# Designing a nanobody against an antibiotic biosynthesis monooxygenase

The target was an antibiotic biosynthesis monooxygenase from a Chloroflexota bacterium.

Target sequence: MTLEGRIRSVLLLQPRDGDYDALVALFKQHDILGLAMREAGCLNAELQVPVNRTGPIVVTAVWTSAAGYAAWRSHPVRERLSTDIERLTERAPESIAGGVYTIAAAVG

Starting nanobody, numbered sequentially along the chain: QVQLQESGGGSVQAGGSLKLSCAASGRIRRIYYMGWFRQAPGQDREFVATISYGGSTEYADSVKGRFTISRDNAKNTGYLQMNSLKPEDTAVYYCAADLTYFRPSRDDFAYWGQGTQVTVSS

This is the structural model for those sequences.
Amino acid sequence: MTLEGRIRSVLLLQPRDGDYDALVALFKQHDILGLAMREAGCLNAELQVPVNRTGPIVVTAVWTSAAGYAAWRSHPVRERLSTDIERLTERAPESIAGGVYTIAAAVG
Amino acid sequence: QVQLQESGGGSVQAGGSLKLSCAASGRIRRIYYMGWFRQAPGQDREFVATISYGGSTEYADSVKGRFTISRDNAKNTGYLQMNSLKPEDTAVYYCAADLTYFRPSRDDFAYWGQGTQVTVSS
């Protein structure tokens, strides 16, 4: 399966007080990545902790289409988790320049 | 589901003013962000302004000092006051909203209105 032409999202989360484990636990407790796979058009997803534990957690996913991503953006779990994400992050995620991208080239 | 309805568009002479409104309806706990974008014929949609639930604002450089975004949280309604309008402000203006705290970028909104035309003649 080629990923070229698919949509990739990149969400950056700066943990409050350097508490990477709390954000990881939140994602696992609610199976957030699994929900995206089952209930929206997500092909794969990862939550990545910086190796040196400096800087933001990266949440990245590949979507079947713009519509698949749109379904995720309006998914109720995201609204339900907003208060927890706000409490566990040091500042609003959009201030850390993530993005939504078209995959222009891929191998694998 | 959330629906956004823009109003207040129209035609005005250069130097004039218009105020756009965006009423949000549906199942809403909190609108964390509201924003305005615009699209002129043959151009990409461009960011105009955004405002958070707490009132924090951000503007495109092209409108700073002329446009003011505001919101009424009790009414789930956002506003864009547009002063000192120029012909290059002519575009369809879209309201946008997000019910979530966490999103990848300022341009990534979950809900969009249908758009309202603003025409500024010289």
């Amino acid at each position: 399966m080629t990923l070229e032409g698919r949509i990739r999202s990149v969400l950056l989360l700066q943990p409050r007080d350097g508490d990477y484990d709390a954000l990881v636990a939140l994602f696992k407790q609610h199976d957030i990545l699994g929900l995206a796979m089952r209930e929206a058009g997500c092909l794969n997803a990862e939550l990545q902790v910086p190796v040196n534990r400096t800087g933001p957690i990266v949440v990245t996913a590949v979507w079947t289409s713009a519509a698949g991503y749109a379904a995720w953006r309006s998914h109720p779990v995201r609204e339900r988790l907003s208060t927890d994400i706000e409490r566990l992050t040091e500042r609003a995620p959009e201030s850390i320049a993530g993005g939504v991208y078209t995959i222009a080239a891929a191998v694998g | 589901q959330v629906q956004l309805q823009e109003s207040g568009g129209g035609s005005v002479q250069a130097g004039g003013s218009l105020k756009l409104s965006c009423a949000a309806s549906g199942r809403i706990r909190r609108i964390y962000y509201m924003g305005w974008f615009r699209q002129a014929p043959g151009q990409d949609r461009e960011f105009v302004a955004t405002i958070s639930y707490g009132g924090s604002t951000e503007y495109a450089d092209s409108v700073k000092g002329r446009f003011t975004i505001s919101r009424d949280n009790a009414k789930n309604t956002g506003y864009l006051q547009m002063n000192s309008l120029k012909p290059e402000d002519t575009a369809v203006y879209y309201c946008a909203a997000d019910l979530t705290y966490f999103r990848p970028s300022r341009d990534d909104f979950a809900y969009w209105g249908q758009g309202t035309q603003v025409t500024v003649s010289s």

All structures and binding outcomes here came from computational prediction, and none was measured experimentally.

## Candidate 1: R29L + T100S

The mutations R29L + T100S left predicted binding essentially unchanged. In CDR1, Leu29 packed against target Glu79 and hydrogen-bonded to it through the backbone, as arginine had. In CDR3, Ser100 kept threonine's contact with target Arg78 and added a hydrogen bond to it. Elsewhere, the salt bridge from binder Asp98 to target Arg73 disappeared, so gains and losses may have cancelled. The starting design remained the parent sequence.

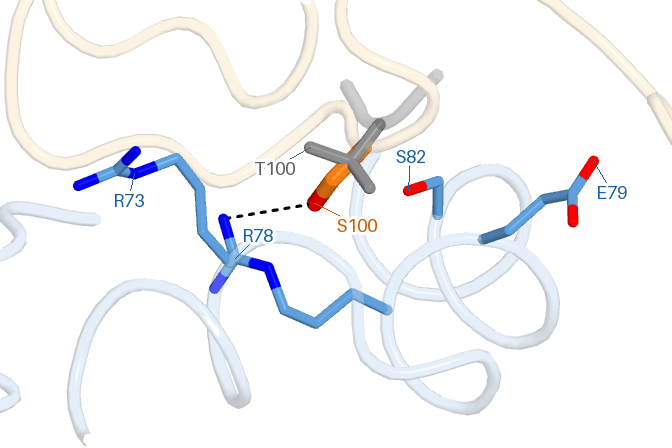
T100S near target Arg73, Arg78, Glu79 and Ser82, with the old side chain in gray, the new one in orange and target residues in blue. The close-ups each come from a single predicted structure, whose polar contacts are dashed; some don't hold up in repeat predictions, and the text doesn't count them.

## Candidate 2: F102Y

F102Y was predicted to improve binding. Phe102, in CDR3, had lain against target Leu11, Arg78, Ser82, Ile85 and Pro93, with its backbone hydrogen-bonded to Arg78. Tyrosine preserved all of this and added a side-chain hydrogen bond to the backbone of Arg78. The likely advantage was that its hydroxyl found a polar partner without displacing the ring. This candidate became the parent sequence.

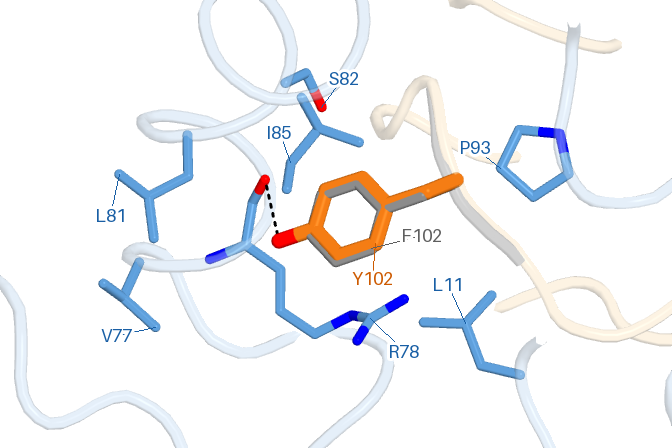
F102Y among target Leu11, Arg78, Ser82, Ile85 and Pro93.

## Candidate 3: Y102F + Y111F

Computed binding went down with Y102F + Y111F. Phe102 gave up the hydroxyl's bond to target Arg78 and no longer reached Pro93, while Phe111, at the end of CDR3, rested on target Ser74 as tyrosine had. A backbone hydrogen bond between binder Arg103 and target Glu94 also broke. Undoing the previous mutation plausibly explained the decline, although a contribution from Y111F could not be excluded. Neither mutation was kept.

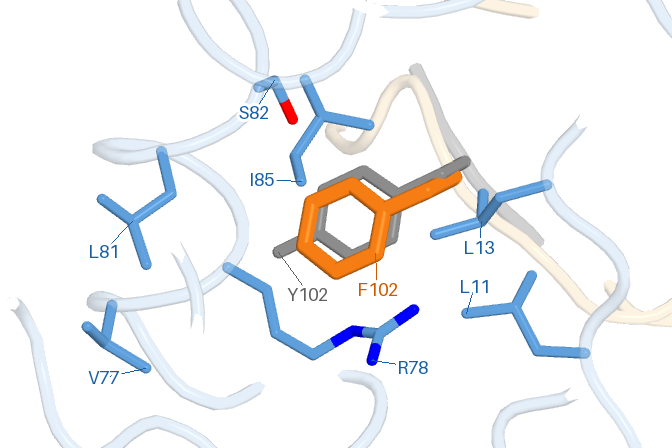
Y102F beside target Leu11, Leu13, Arg78, Ser82 and Ile85.

## Candidate 4: P104L

P104L was expected to reduce affinity sharply. Pro104, in CDR3, had packed on target Gly99 and formed a backbone-to-backbone hydrogen bond with Gly98. Leucine retained these and also reached target Ser9, Leu11 and Tyr69. However, binder Asp108 stopped packing on Tyr69, and binder Arg103 lost its backbone bond to target Glu94. The larger side chain probably crowded the site and shifted neighbouring parts of the loop, so touching more residues brought no benefit. Proline stayed.

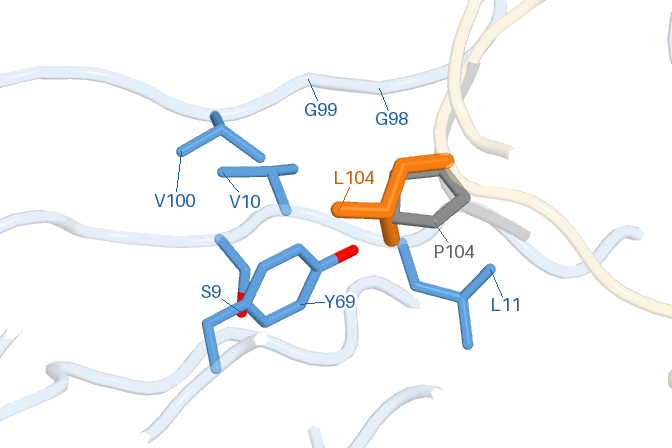
P104L near target Ser9, Leu11, Tyr69, Gly98 and Gly99.

## Candidate 5: Y32G + A110V

Predicted affinity was much lower for Y32G + A110V. Glycine removed the CDR1 ring that had rested on target Ser82, whereas Val110, in CDR3, packed on target Arg73 as alanine had. Binder Tyr33 let go of target Glu94, and binder Tyr101 came away from Ile85. Binder Glu58 gained a salt bridge to target Arg91 but also approached the like-charged Glu94. A more flexible CDR1 or extra bulk at position 110 could have caused this rearrangement, and the pair was discarded.

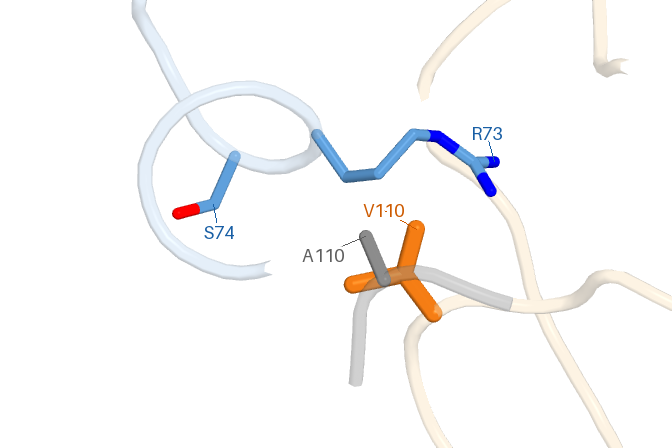
A110V next to target Arg73 and Ser74.

## Candidate 6: R30N

R30N was predicted to weaken binding. Both arginine and asparagine at this CDR1 position only grazed target Glu79, so direct contacts explained little. Nearby, binder Arg29 lost its backbone bond to Glu79, and binder Tyr32 moved from target Ser82 to Glu86. Arginine may have helped position the loop or supplied positive charge near the target's glutamates. The parent sequence kept Arg30.

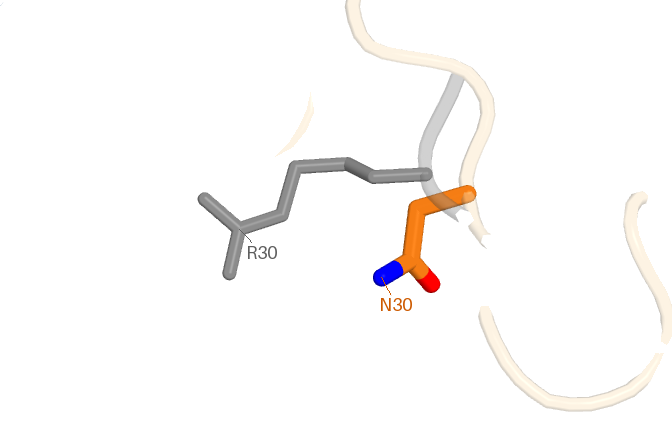
R30N, with no target residue close enough to be drawn.

## Candidate 7: Y101E

Y101E was predicted to impair binding. Tyr101, in CDR3, had spread across target Ser82, Ile85, Glu86, Ala92 and Pro93, hydrogen-bonding to Ser82 through its own backbone and to the backbone of Ala92 through its hydroxyl. Glutamate packed only on target Arg91 and placed a negative charge near Glu86. Lost aromatic surface and charge repulsion probably both contributed, and the mutation was dropped.

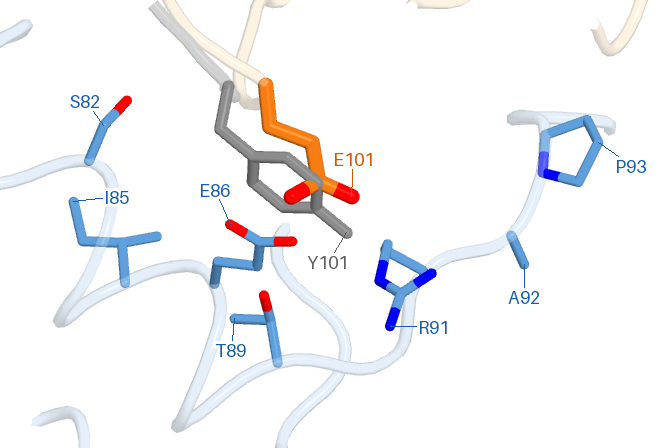
Y101E among target Ser82, Ile85, Glu86, Arg91, Ala92 and Pro93.

## Candidate 8: Y101I

With Y101I, computed binding went down. Isoleucine still packed on target Ser82, Ile85 and Glu86, but it fell short of Ala92 and Pro93 and made none of tyrosine's hydrogen bonds. Binder Tyr102 also lost contact with target Ser82 and Pro93. Since an uncharged replacement fared poorly too, the position appeared to need tyrosine's reach and hydrogen bonding as well as hydrophobicity. Tyr101 was retained.

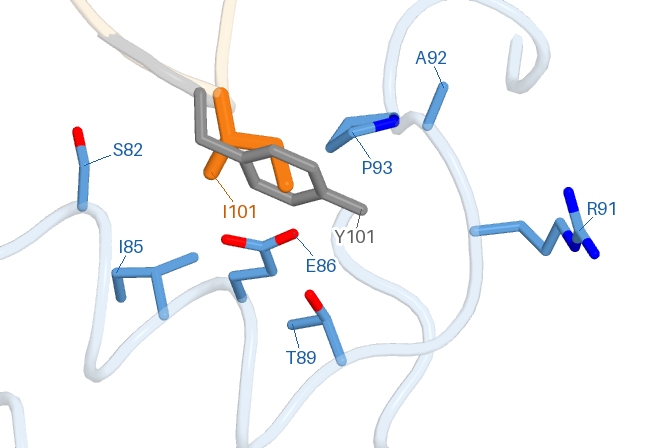
Y101I among target Ser82, Ile85, Glu86, Ala92 and Pro93.

## Candidate 9: D98F

Predicted affinity fell steeply with D98F. Asp98, at the start of CDR3, had formed a salt bridge with target Arg73. The mutant could not be placed reliably on the target, so its contacts were unknown. Replacing a small anion with a bulky neutral ring presumably suited this arginine-bearing surface poorly. The parent sequence was unchanged.

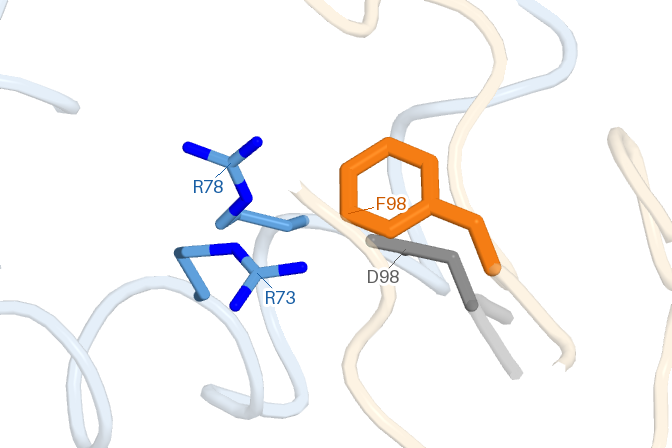
D98F near target Arg73 and Arg78.

## Candidate 10: Y33D

Y33D was expected to enhance affinity. Tyr33, in CDR1, had packed against and hydrogen-bonded to target Glu94, whereas aspartate formed a salt bridge with Arg91 in a target loop. Binder Tyr101 shifted from target Ala92 and Pro93 onto Arg91, adding a backbone hydrogen bond, and binder Tyr32 gained a hydrogen bond to target Glu86. The new charge pair seemed to organise the surrounding contacts around Arg91. This candidate, carrying Y33D + F102Y, became the parent sequence.

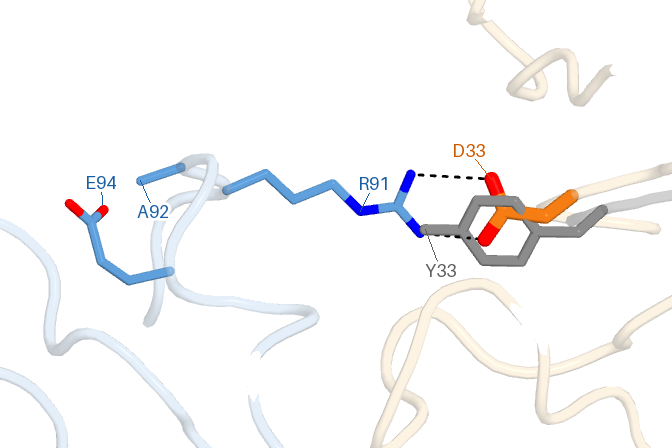
Y33D near target Arg91, Ala92 and Glu94.

## Candidate 11: R29P + Y102V

R29P + Y102V made little difference to computed binding. Proline, which lacks a backbone NH, lost Arg29's bond to target Glu79 and made no lasting contact. Val102 gave up tyrosine's interactions with target Arg78 and Ser82 but packed on Leu11, Leu13 and Ile85. This hydrophobic fit may have compensated, suggesting that tyrosine was not indispensable here, although the two mutations could not be separated. Neither was carried forward.

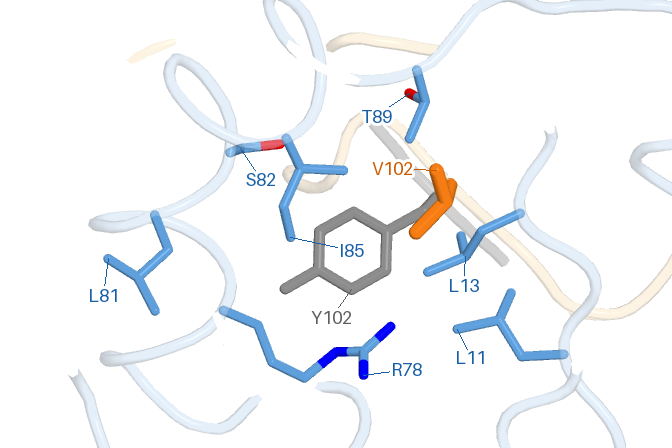
Y102V beside target Leu11, Leu13, Arg78 and Ile85.

## Candidate 12: D108K

D108K was predicted to weaken binding severely. Asp108, in CDR3, had packed on and hydrogen-bonded to target Tyr69 while forming a salt bridge with Arg73. Lysine kept only the backbone bond to Arg73 and packed on target Val100 instead. The charge reversal most likely removed an anchor, since a cation could not replace a carboxylate beside arginine. Asp108 remained in the parent sequence.

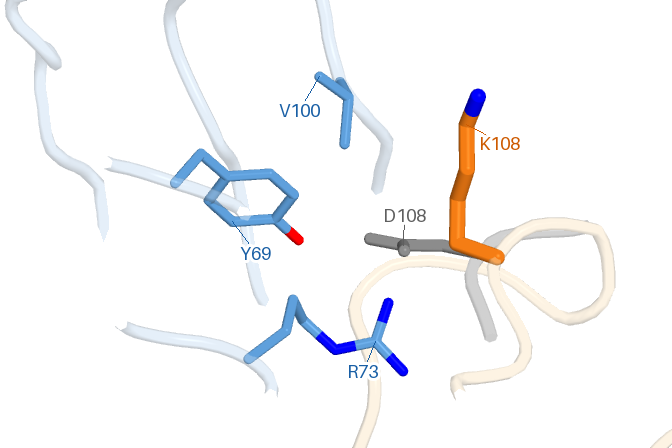
D108K near target Tyr69, Arg73 and Val100.

## Candidate 13: R29F + D108R

For R29F + D108R, predicted affinity was far lower. No dependable binding geometry emerged, leaving the fate of binder residue 29's backbone bond to target Glu79 unknown. Arginine at position 108 repeated the charge reversal beside target Arg73, making it the likelier cause, particularly as position 29 had varied in other candidates without much net effect. Both mutations were set aside.

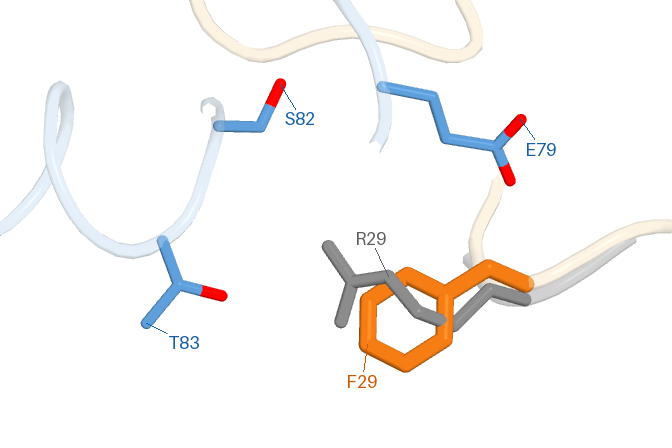
R29F near target Glu79, Ser82 and Thr83, with the variant laid onto the parent's pose.

## Candidate 14: T100A + Y111W

Computed binding went up with T100A + Y111W. Each new CDR3 residue kept its predecessor's partner, with Ala100 on target Arg78 and Trp111 on target Ser74. Binder Asp98 switched its salt bridge from target Arg73 to Arg78, while binder Asp108 lost its backbone bond to Arg73 and binder Tyr102 left Ser82. Alanine may have made room for the new charge pair, or tryptophan may have covered Ser74 better, but neither was tested alone. Both entered the parent sequence.

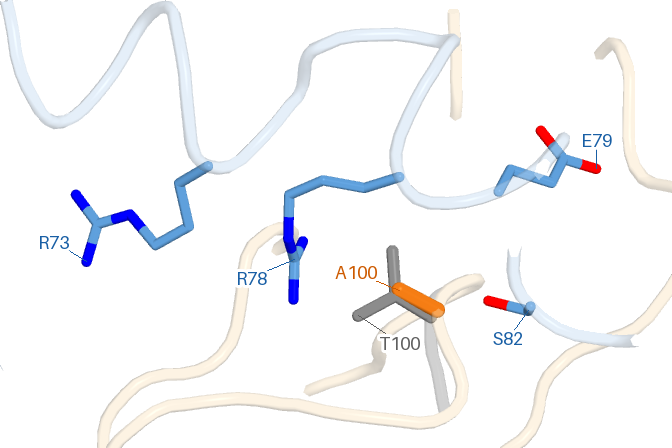
T100A near target Arg73, Arg78, Glu79 and Ser82.

## Candidate 15: Y53D + P104A

Predicted affinity held about level with Y53D + P104A. Position 53, in CDR2, made no persistent target contact as either residue. Ala104 no longer touched target Leu11 but preserved the packing on Gly99 and the backbone bond to Gly98. Compared with the earlier leucine, this suggested that compactness mattered more than proline's ring. The parent sequence stayed as it was.

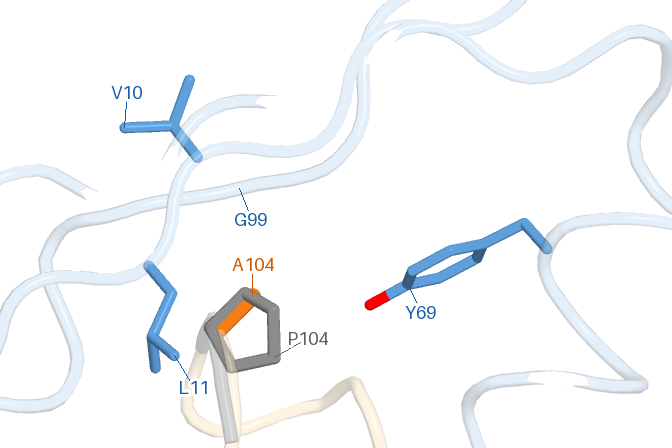
P104A near target Val10, Leu11, Tyr69 and Gly99.

## Candidate 16: A100F

A100F was expected to reduce affinity greatly. Alanine had touched only target Arg78, while phenylalanine extended to Ser82 and Ile85, a surface already used by binder Tyr101 and Tyr102. Binder Asp98 also swung from target Arg78 back to Arg73. That pairing had been tolerated before, so crowding by the ring was the more plausible explanation. The mutation was not kept.

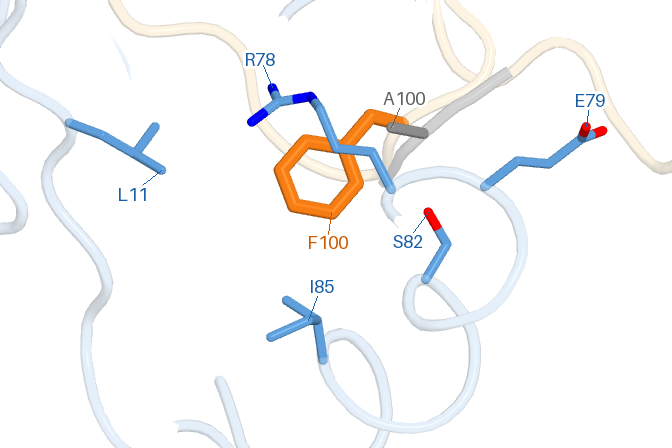
A100F among target Leu11, Arg78, Glu79, Ser82 and Ile85.

## What the predictions favored

The best design was candidate 14, which carried Y33D + T100A + F102Y + Y111W. Its interface was modelled with confidence, and its predicted binding was far stronger than that of the starting nanobody.

Final sequence: QVQLQESGGGSVQAGGSLKLSCAASGRIRRIYDMGWFRQAPGQDREFVATISYGGSTEYADSVKGRFTISRDNAKNTGYLQMNSLKPEDTAVYYCAADLAYYRPSRDDFAWWGQGTQVTVSS

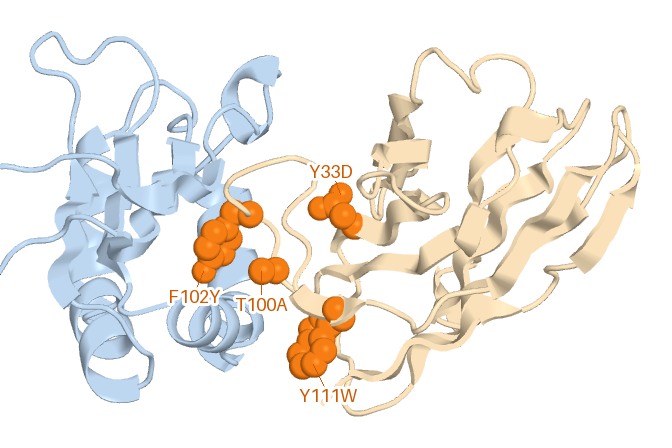
The final complex, with the target in pale blue, the binder in pale orange and side chains that differ from the start as orange spheres.

The predictions favored acidic binder residues facing the target's arginines: Asp33 with Arg91, Asp98 with Arg78, and Asp108 with Arg73 and the neighbouring Tyr69. Near the target's glutamates they favored binder Arg30 and Tyr32, both of which engaged Glu86 in the final model.

At the centre, binder Tyr101 covered the target helix from Ser82 to Glu86 and reached Arg91. Position 102 suited a side chain able to pack against target Leu11 and Ile85, with tyrosine preferred to phenylalanine and valine tolerated in a double mutant. The flanking binder positions 100 and 104 suited compact residues, and an aromatic residue at 111 rested on target Ser74. Binder positions 29 and 53 appeared more permissive.

The predictions argued against positive charge at binder position 108, a bulky neutral residue at 98, large side chains at 100 or 104, and replacing Tyr101 with an acidic or shorter aliphatic residue.